The target was a DUF2188 domain-containing protein from Xanthomonadaceae: MPPISFTLRHNASTFDWVLVEDTGARASVHYLTRTAACADIACDAQVLSRGATVRIHGADGGYESEQRFAA

The starting antibody Fv, numbered sequentially along each chain: VH: EVQLLESGGGLVQPGGSLRLSCAASGFTFSSYGMSWVRQAPGKGLEWVSAIYHSGRTKYYADSVKGRFTISRDNSKNTLYLQMNSLRAEDTAVYYCAKEQGGLKYWGQGTLVTVSS VL: DIQMTQSPSSLSASVGDRVTITCRASQSVDKYLNWYQQKPGKAPKLLIYAASKLDSGVPSRFSGSGSGTDFTLTISSLQPEDFATYYCQQIHDDKRLTFGQGTKVEIK

The predicted pose of the binder on its target:
């Protein structure tokens, strides 16, 4: 099965990191820190047995990178 | 309106155990991180533990690692703190808090007293 | 662990005074620094997040500044309801969300 696609953005109004599944199939999740978001996605990627691909935006809103998480 | 209500505090002997609960309402509980913060009588705030959406990403202060376990039941909108091997220095008011840019919403706290 | 040191530990001031409280981190926390107010017998209240952004409903006499290791909370004209204990907290290290030791602001 293909990895689940997410986007991680900094939300200026709540001043936190918001994880959105790109298809909209999952509710958005909020994290105080980017590191907590990445750790939590890694756990979910293993549990779901699909892996994950995350497009990561910096605190300024600009696209930074794509990170992959193994199943 | 966000509401957090702690319960389960009380008097316990050293070496004993307690389980604290925090009932949450007024927001999508599963979408946010939650923390426990404690305050010993007459002292400052000490962050204790945090937990995130999956229930598997958890962090602890060194002072409680191995003795305390944070957990959440997203279907019941409830946060927990299992406290084992309690010591006198664990005596404090324990607050639960909802993360939003910081620890934005707080309960009123539950008192835990560890005394012979 | 990132240590957070507040200064001063306590201060006395009069209504109308300008009050400044500082917080120093043992290593950079960028702008991931919050300020809280706590009155006796009450839960803490978030005042400022992201070093300088006021939480909703917080009066404009409160301001925060700084980044990296040195941060300041300022109350431009102290009001009777501002006598409280103030805490800084770093949220840069998500493994430990460390508070400063607190600053008590008392009426002169």
């Amino acid at each position: 099965m293909p990895p689940i696609s997410f986007t991680l953005r900094h939300n200026a109004s709540t001043f936190d990191w918001v994880l959105v599944e790109d298809t909209g199939a999952r509710a958005s999740v909020h994290y105080l820190t980017r590191t907590a978001a990445c750790a939590d996605i890694a756990c979910d990627a293993q549990v779901l047995s699909r892996g994950a691909t995350v497009r990561i935006h910096g605190a300024d809103g600009g696209y930074e990178s794509e990170q992959r998480f193994a199943a | 309106e966000v509401q957090l209500l702690e319960s389960g505090g009380g008097l316990v002997q050293p070496g004993g155990s307690l389980r604290l609960s925090c009932a949450a309402s007024g927001f999508t509980f599963s979408s946010y991180g939650m923390s426990w913060v404690r305050q010993a009588p007459g002292k400052g705030l000490e962050w204790v533990s945090a937990i995130y959406h999956s229930g598997r990403t958890k962090y602890y202060a060194d002072s409680v690692k191995g003795r305390f376990t944070i957990s959440r039941d997203n279907s019941k909108n409830t946060l927990y703190l299992q406290m084992n091997s309690l010591r006198a220095e664990d005596t404090a008011v324990y607050y639960c808090a909802k993360e939003q840019g910081g620890l934005k919403y707080w309960g009123q706290g539950t008192l835990v007293t560890v005394s012979s | 662990d990132i240590q957070m040191t507040q200064s001063p530990s306590s201060l006395s001031a009069s209504v109308g005074d300008r009050v400044t409280i500082t917080c120093r981190a043992s290593q950079s926390v960028d702008k991931y620094l919050n300020w809280y107010q706590q009155k006796p017998g009450k839960a803490p209240k978030l005042l400022i997040y992201a070093a300088s952004k006021l939480d909703s409903g917080v009066p404009s006499r409160f301001s925060g500044s700084g980044s990296g290791t040195d941060f300041t909370l300022t109350i431009s004209s102290l009001q009777p309801e501002d006598f409280a204990t103030y805490y800084c907290q770093q949220i840069h290290d998500d493994k430990r969300l460390t508070f400063g030791q607190g600053t008590k602001v008392e009426i002169k």

Every structure and binding effect described here was inferred by computation, not observed in an experiment.

The first design combined heavy p.Arg56Asn/p.Lys104Arg. Heavy Arg56 had rested against target Cys43 and Val47, while heavy Lys104 had no steady partner. Computed binding went up, making this the current lead. The asparagine hydrogen-bonded to target Asp44, and the new arginine to the backbone of target Thr14. Either bond may have offset those that heavy Ser54 and Thr57 lost with target Asp40.

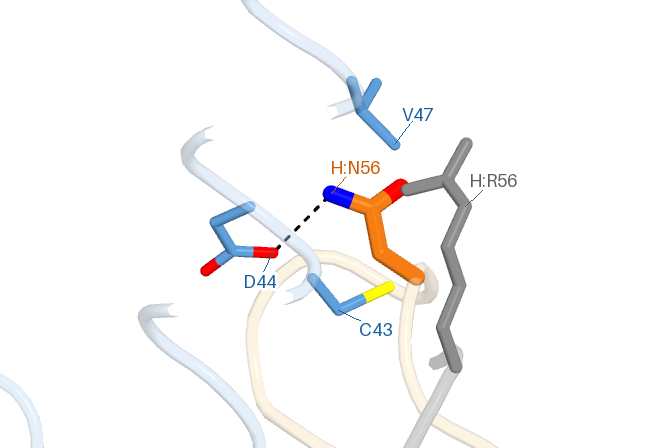
Heavy p.Arg56Asn, with the old side chain gray, the new one orange, and target Cys43, Asp44 and Val47 blue. These views use one predicted model apiece and draw its polar contacts as dashes; only those that persist from model to model count as bonds in the text.

Next came heavy p.Ser54Lys with light p.Asp94Lys. The serine had hydrogen-bonded to target Asp44, and the aspartate had touched target Ala36. The pair was predicted to bind more weakly than the current lead. Light Lys94 kept the alanine contact. Heavy Lys54 formed a salt bridge with target Asp44 but sat near target Arg26, where repulsion may have outweighed the attraction.

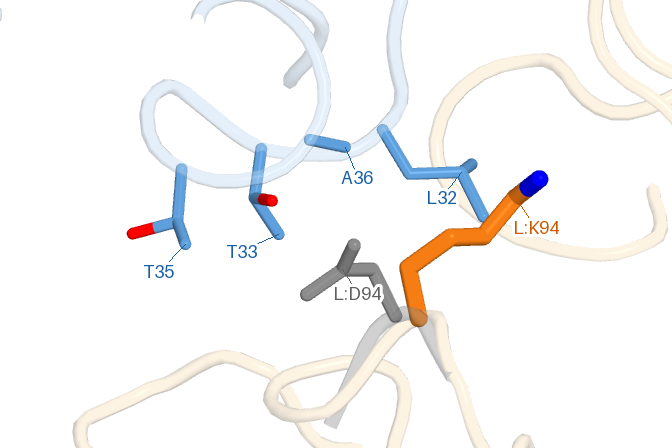
Light p.Asp94Lys beside target Leu32, Thr33, Thr35 and Ala36.

Heavy p.Tyr32Lys/p.His53Phe replaced a tyrosine hydrogen-bonded to target His30 and a histidine bonded to target Asp40 and Asp44. The result was a large predicted loss. Both replacements still touched the target, but those hydrogen bonds were gone. Phenylalanine has no polar group to offer an aspartate, which plausibly explained part of the cost.

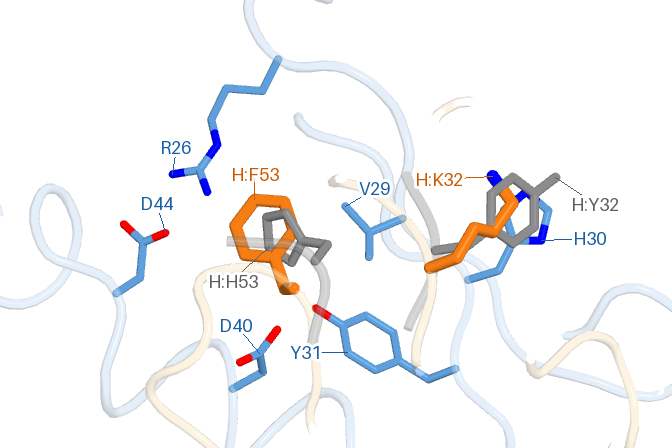
Heavy p.Tyr32Lys/p.His53Phe with target Val29, His30, Asp40 and Asp44.

In heavy p.Tyr52Arg/p.Gln100Leu, the tyrosine had lain against target Tyr31, Ala36 and Asp40, and the glutamine against target Thr14. Computed binding stayed about level, and the current lead stood. The leucine kept the threonine contact. The arginine made a salt bridge to target Asp40 while heavy His53 and Thr57 lost their bonds to it, suggesting an even trade.

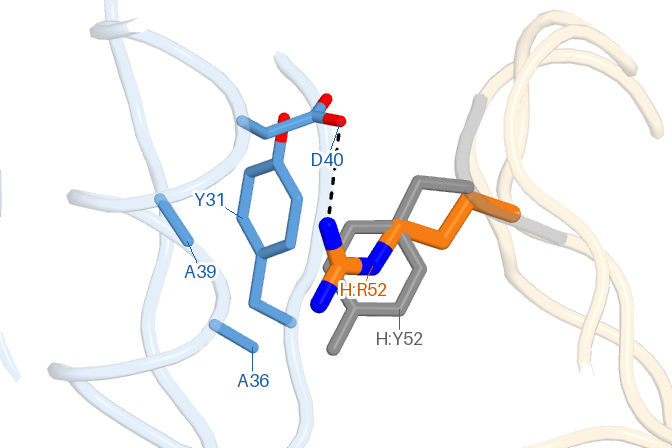
Heavy p.Tyr52Arg among target Tyr31, Ala36, Ala39 and Asp40.

Heavy p.Gln100Leu was then tried alone, again replacing the glutamine beside target Thr14. It roughly tied by the score and was not kept. Leucine touched the same threonine, so the glutamine's amide seemed dispensable.

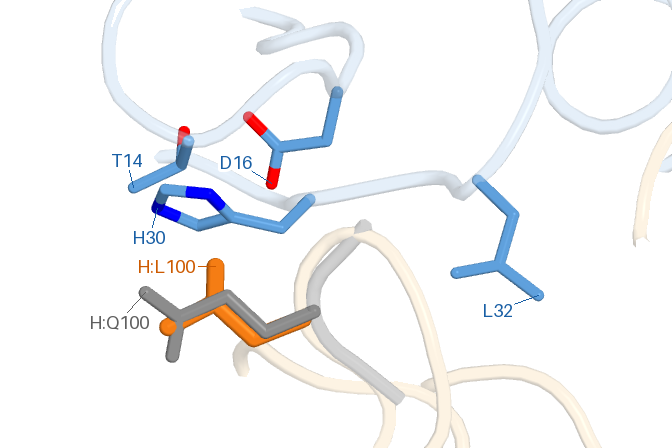
Heavy p.Gln100Leu near target Thr14, Asp16, His30 and Leu32.

Another design paired heavy p.Asn56Ile with light p.Tyr49Arg. The asparagine had bonded to target Asp44 and touched Val47; the framework tyrosine had bonded to the backbone of target Ser13 and leaned on Phe15. This brought a predicted gain, and both swaps entered the current lead. The isoleucine settled against target Cys43, and the arginine hydrogen-bonded to the backbones of target Ser13 and Thr14. Heavy Ser54 regained its bonds to target Asp40, though heavy Arg104 let go of target Thr14. Arginine's ability to donate several hydrogen bonds may have suited that target loop, but neither swap could be credited alone.

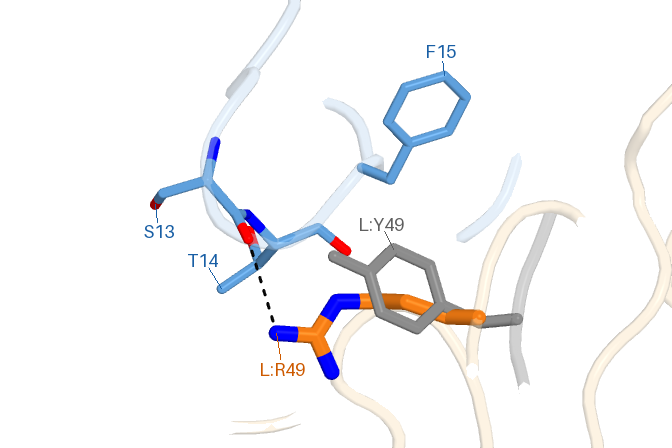
Light p.Tyr49Arg alongside target Ser13, Thr14 and Phe15.

Heavy p.Thr57Ser/p.Gly101Tyr changed a threonine that touched and bonded to target Asp40, and a glycine whose backbone bonded to target Asp16. Computed binding went down sharply. The complex could not be modelled with confidence, so there were no contacts to explain why.

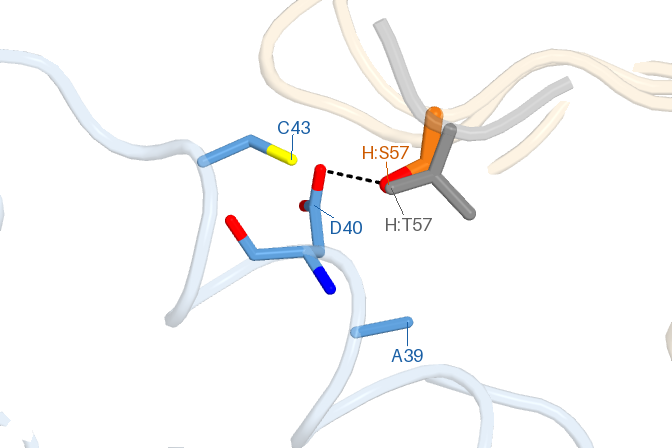
Heavy p.Thr57Ser with target Ala39, Asp40 and Cys43.

Light p.Ile91Val shortened a side chain resting on target Leu32. Predicted binding was essentially unchanged, and isoleucine stayed. Valine only grazed target Leu32 and Thr33, suggesting that the closer contact had contributed little.

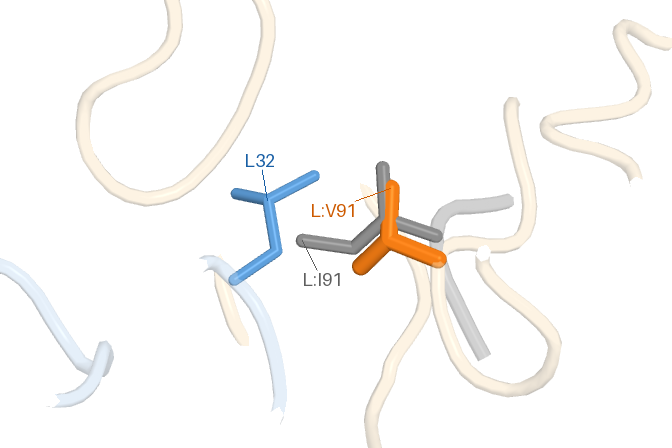
Light p.Ile91Val next to target Leu32.

Heavy p.Gly101Ser came with light p.Asp94Arg. The glycine had bonded to target Asp16, and the aspartate to target Thr33 and the Ala36 backbone. This design was far inferior by the score. The serine bonded to the backbone of target Phe15 instead, the arginine lay along target Thr35, Ala36 and Ala39, and heavy Ser54 lost its hold on target Asp40. Such scattered changes suggested that the antibody had shifted on the target.

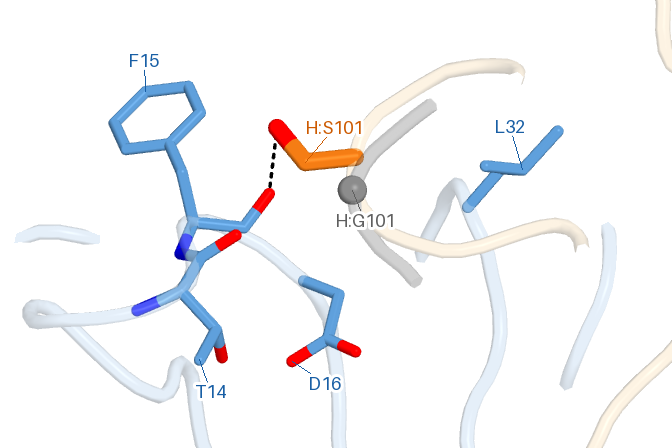
Heavy p.Gly101Ser near target Thr14, Phe15 and Asp16.

Heavy p.Tyr52Asp replaced the ring lying against target Tyr31 and Ala36. The design was predicted to bind far more weakly, and no reliable bound arrangement emerged. Losing the ring while adding negative charge near target Asp40 was a plausible cause, consistent with the earlier tolerance of a long, positive arginine here.

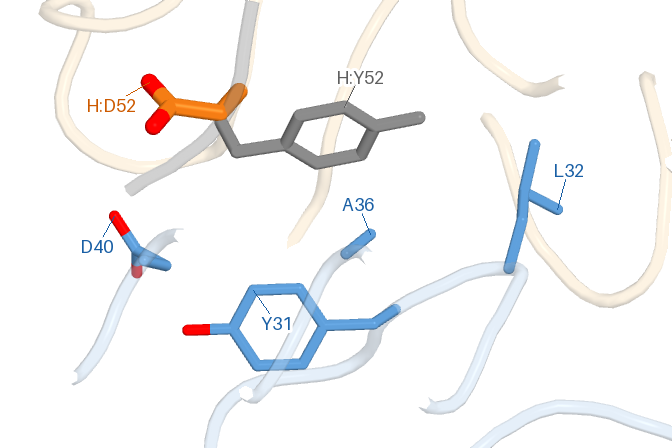
Heavy p.Tyr52Asp among target Tyr31, Leu32, Ala36 and Asp40.

Heavy p.Gly101Pro was joined by light p.Arg49Tyr. The glycine had bonded to target Asp16, and the arginine to the backbones of target Ser13 and Thr14. A large predicted loss followed. The restored tyrosine returned to target Phe15, while the proline merely brushed target Thr14 and Phe15. Proline restricts the backbone and lacks an amide hydrogen, which may have cost the glycine's bond, although the arginine's bonds vanished too.

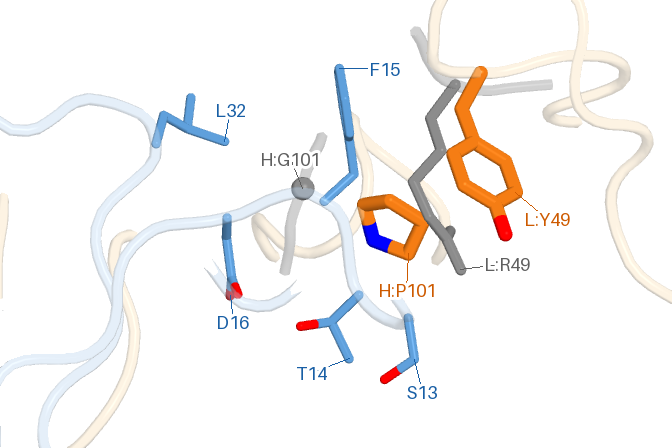
Heavy p.Gly101Pro and light p.Arg49Tyr with target Ser13, Thr14, Phe15 and Asp16.

Heavy p.Tyr32Phe/p.Gly101Val altered the tyrosine against target His30 and the glycine bonded to target Asp16. Computed binding dropped steeply, and the antibody's placement was uncertain. A branched valine may have crowded the glycine's site, though the missing tyrosine hydroxyl could also have mattered.

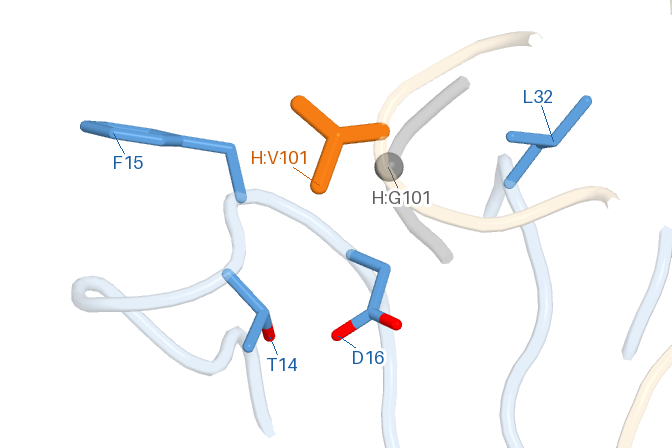
Heavy p.Gly101Val beside target Thr14, Phe15 and Asp16.

Heavy p.Tyr32Thr/p.Gly101Glu revisited the same contacts with target His30 and Asp16. By the score it was far inferior to the current lead, again without a trustworthy structure. Glutamate might have repelled the target aspartate, but neutral replacements had also fared badly, so a need for glycine's small size or flexibility was the simpler inference.

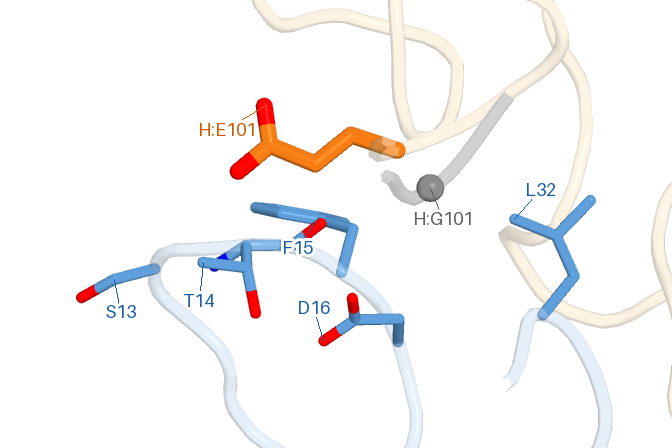
Heavy p.Gly101Glu near target Ser13, Thr14, Phe15 and Asp16.

With heavy p.Tyr32Trp/p.Thr57His, larger side chains replaced the tyrosine on target His30 and the threonine bonded to target Asp40. Computed binding went down. Both newcomers kept those partners, and the histidine also reached target Cys43. However, the backbones of heavy His53 and Ser54 lost their bonds to target Asp40. The extra bulk may have nudged their loop, at a cost that new side-chain bonds from heavy His53 did not repay.

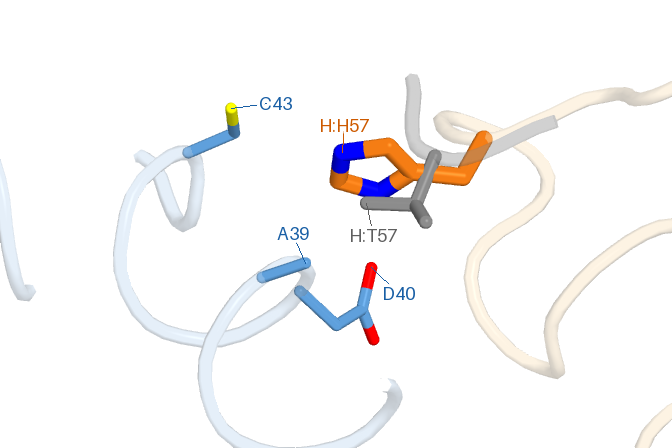
Heavy p.Thr57His alongside target Ala39, Asp40 and Cys43.

Heavy p.Gly33Gln was paired with light p.Asp94Ile. The glycine had just skimmed target His30, while the aspartate had bonded to target Thr33 and the Ala36 backbone. The predicted loss was large. Glutamine added little contact, and isoleucine touched target Thr35 and Ala36 without replacing the hydrogen bonds. Heavy Ser54 also released target Asp40, so lost polar contacts were a likely contributor.

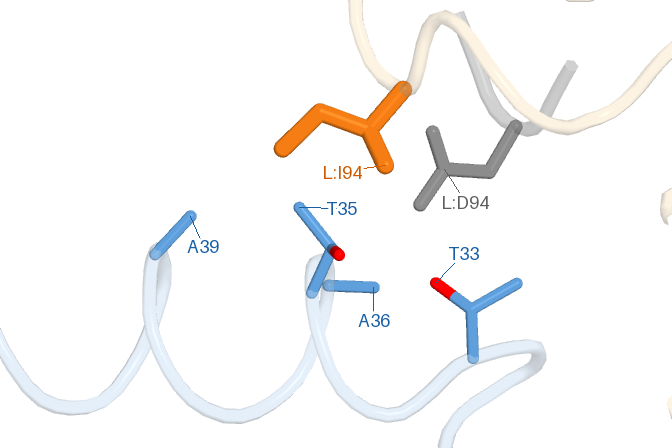
Light p.Asp94Ile with target Thr33, Thr35, Ala36 and Ala39.

Heavy p.Glu99Met replaced a glutamate lying against target Leu32. This design was predicted to bind more tightly and became the current lead. Methionine kept the contact, light Asp94 now touched the same leucine, and heavy Tyr52 hydrogen-bonded to its backbone. A flexible nonpolar side chain probably suited this greasy neighbour better than a charged one, which is costly to shield from water.

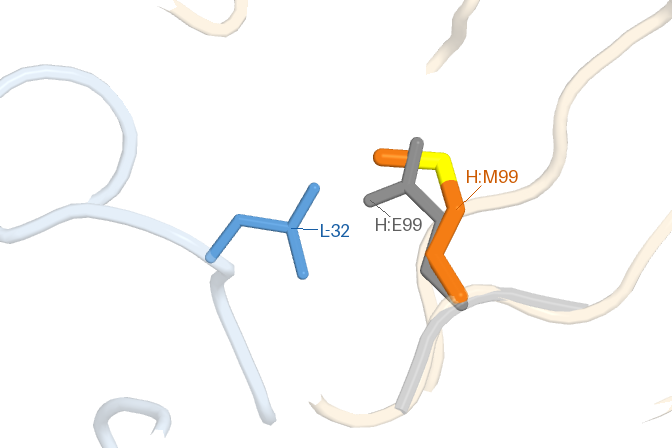
Heavy p.Glu99Met next to target Leu32.

That design was the best overall, far superior to the start by the score. It carried heavy p.Arg56Ile/p.Glu99Met/p.Lys104Arg and light p.Tyr49Arg: VH: EVQLLESGGGLVQPGGSLRLSCAASGFTFSSYGMSWVRQAPGKGLEWVSAIYHSGITKYYADSVKGRFTISRDNSKNTLYLQMNSLRAEDTAVYYCAKMQGGLRYWGQGTLVTVSS VL: DIQMTQSPSSLSASVGDRVTITCRASQSVDKYLNWYQQKPGKAPKLLIRAASKLDSGVPSRFSGSGSGTDFTLTISSLQPEDFATYYCQQIHDDKRLTFGQGTKVEIK

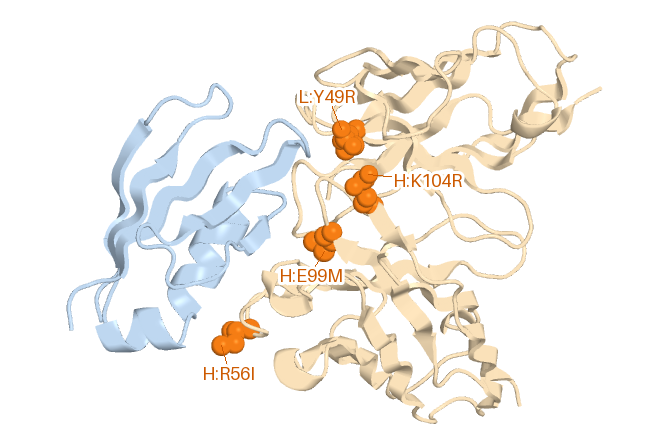
The final complex, with the target pale blue, the binder pale orange, and side chains that differ from the start as orange spheres.

The predictions favored nonpolar company for target Leu32, supplied by heavy Met99 with light Ile91 and Leu97. Around target Asp40 they favored hydrogen bonds from the heavy His53 backbone and the small, polar heavy Ser54 and Thr57. Aromatic heavy Tyr32 and Tyr52 covered target His30, Tyr31 and Ala36, while heavy Ser31 held the target's backbone. Light Arg49 bonding to the target Ser13 backbone and nonpolar heavy Ile56 against target Cys43 were favored as a pair. Heavy position 100 accepted leucine and light position 91 valine with little predicted change.

The predictions disfavored aspartate at heavy position 52, and every design that replaced heavy Gly101, heavy Tyr32 or light Asp94. Those three were only ever changed alongside another swap, so their individual weights remained uncertain. The safest reading was to keep glycine by target Asp16, tyrosine on target His30 and aspartate bonded to target Thr33, and to be wary of added bulk at heavy positions 54 and 57 or positive charge near target Arg26.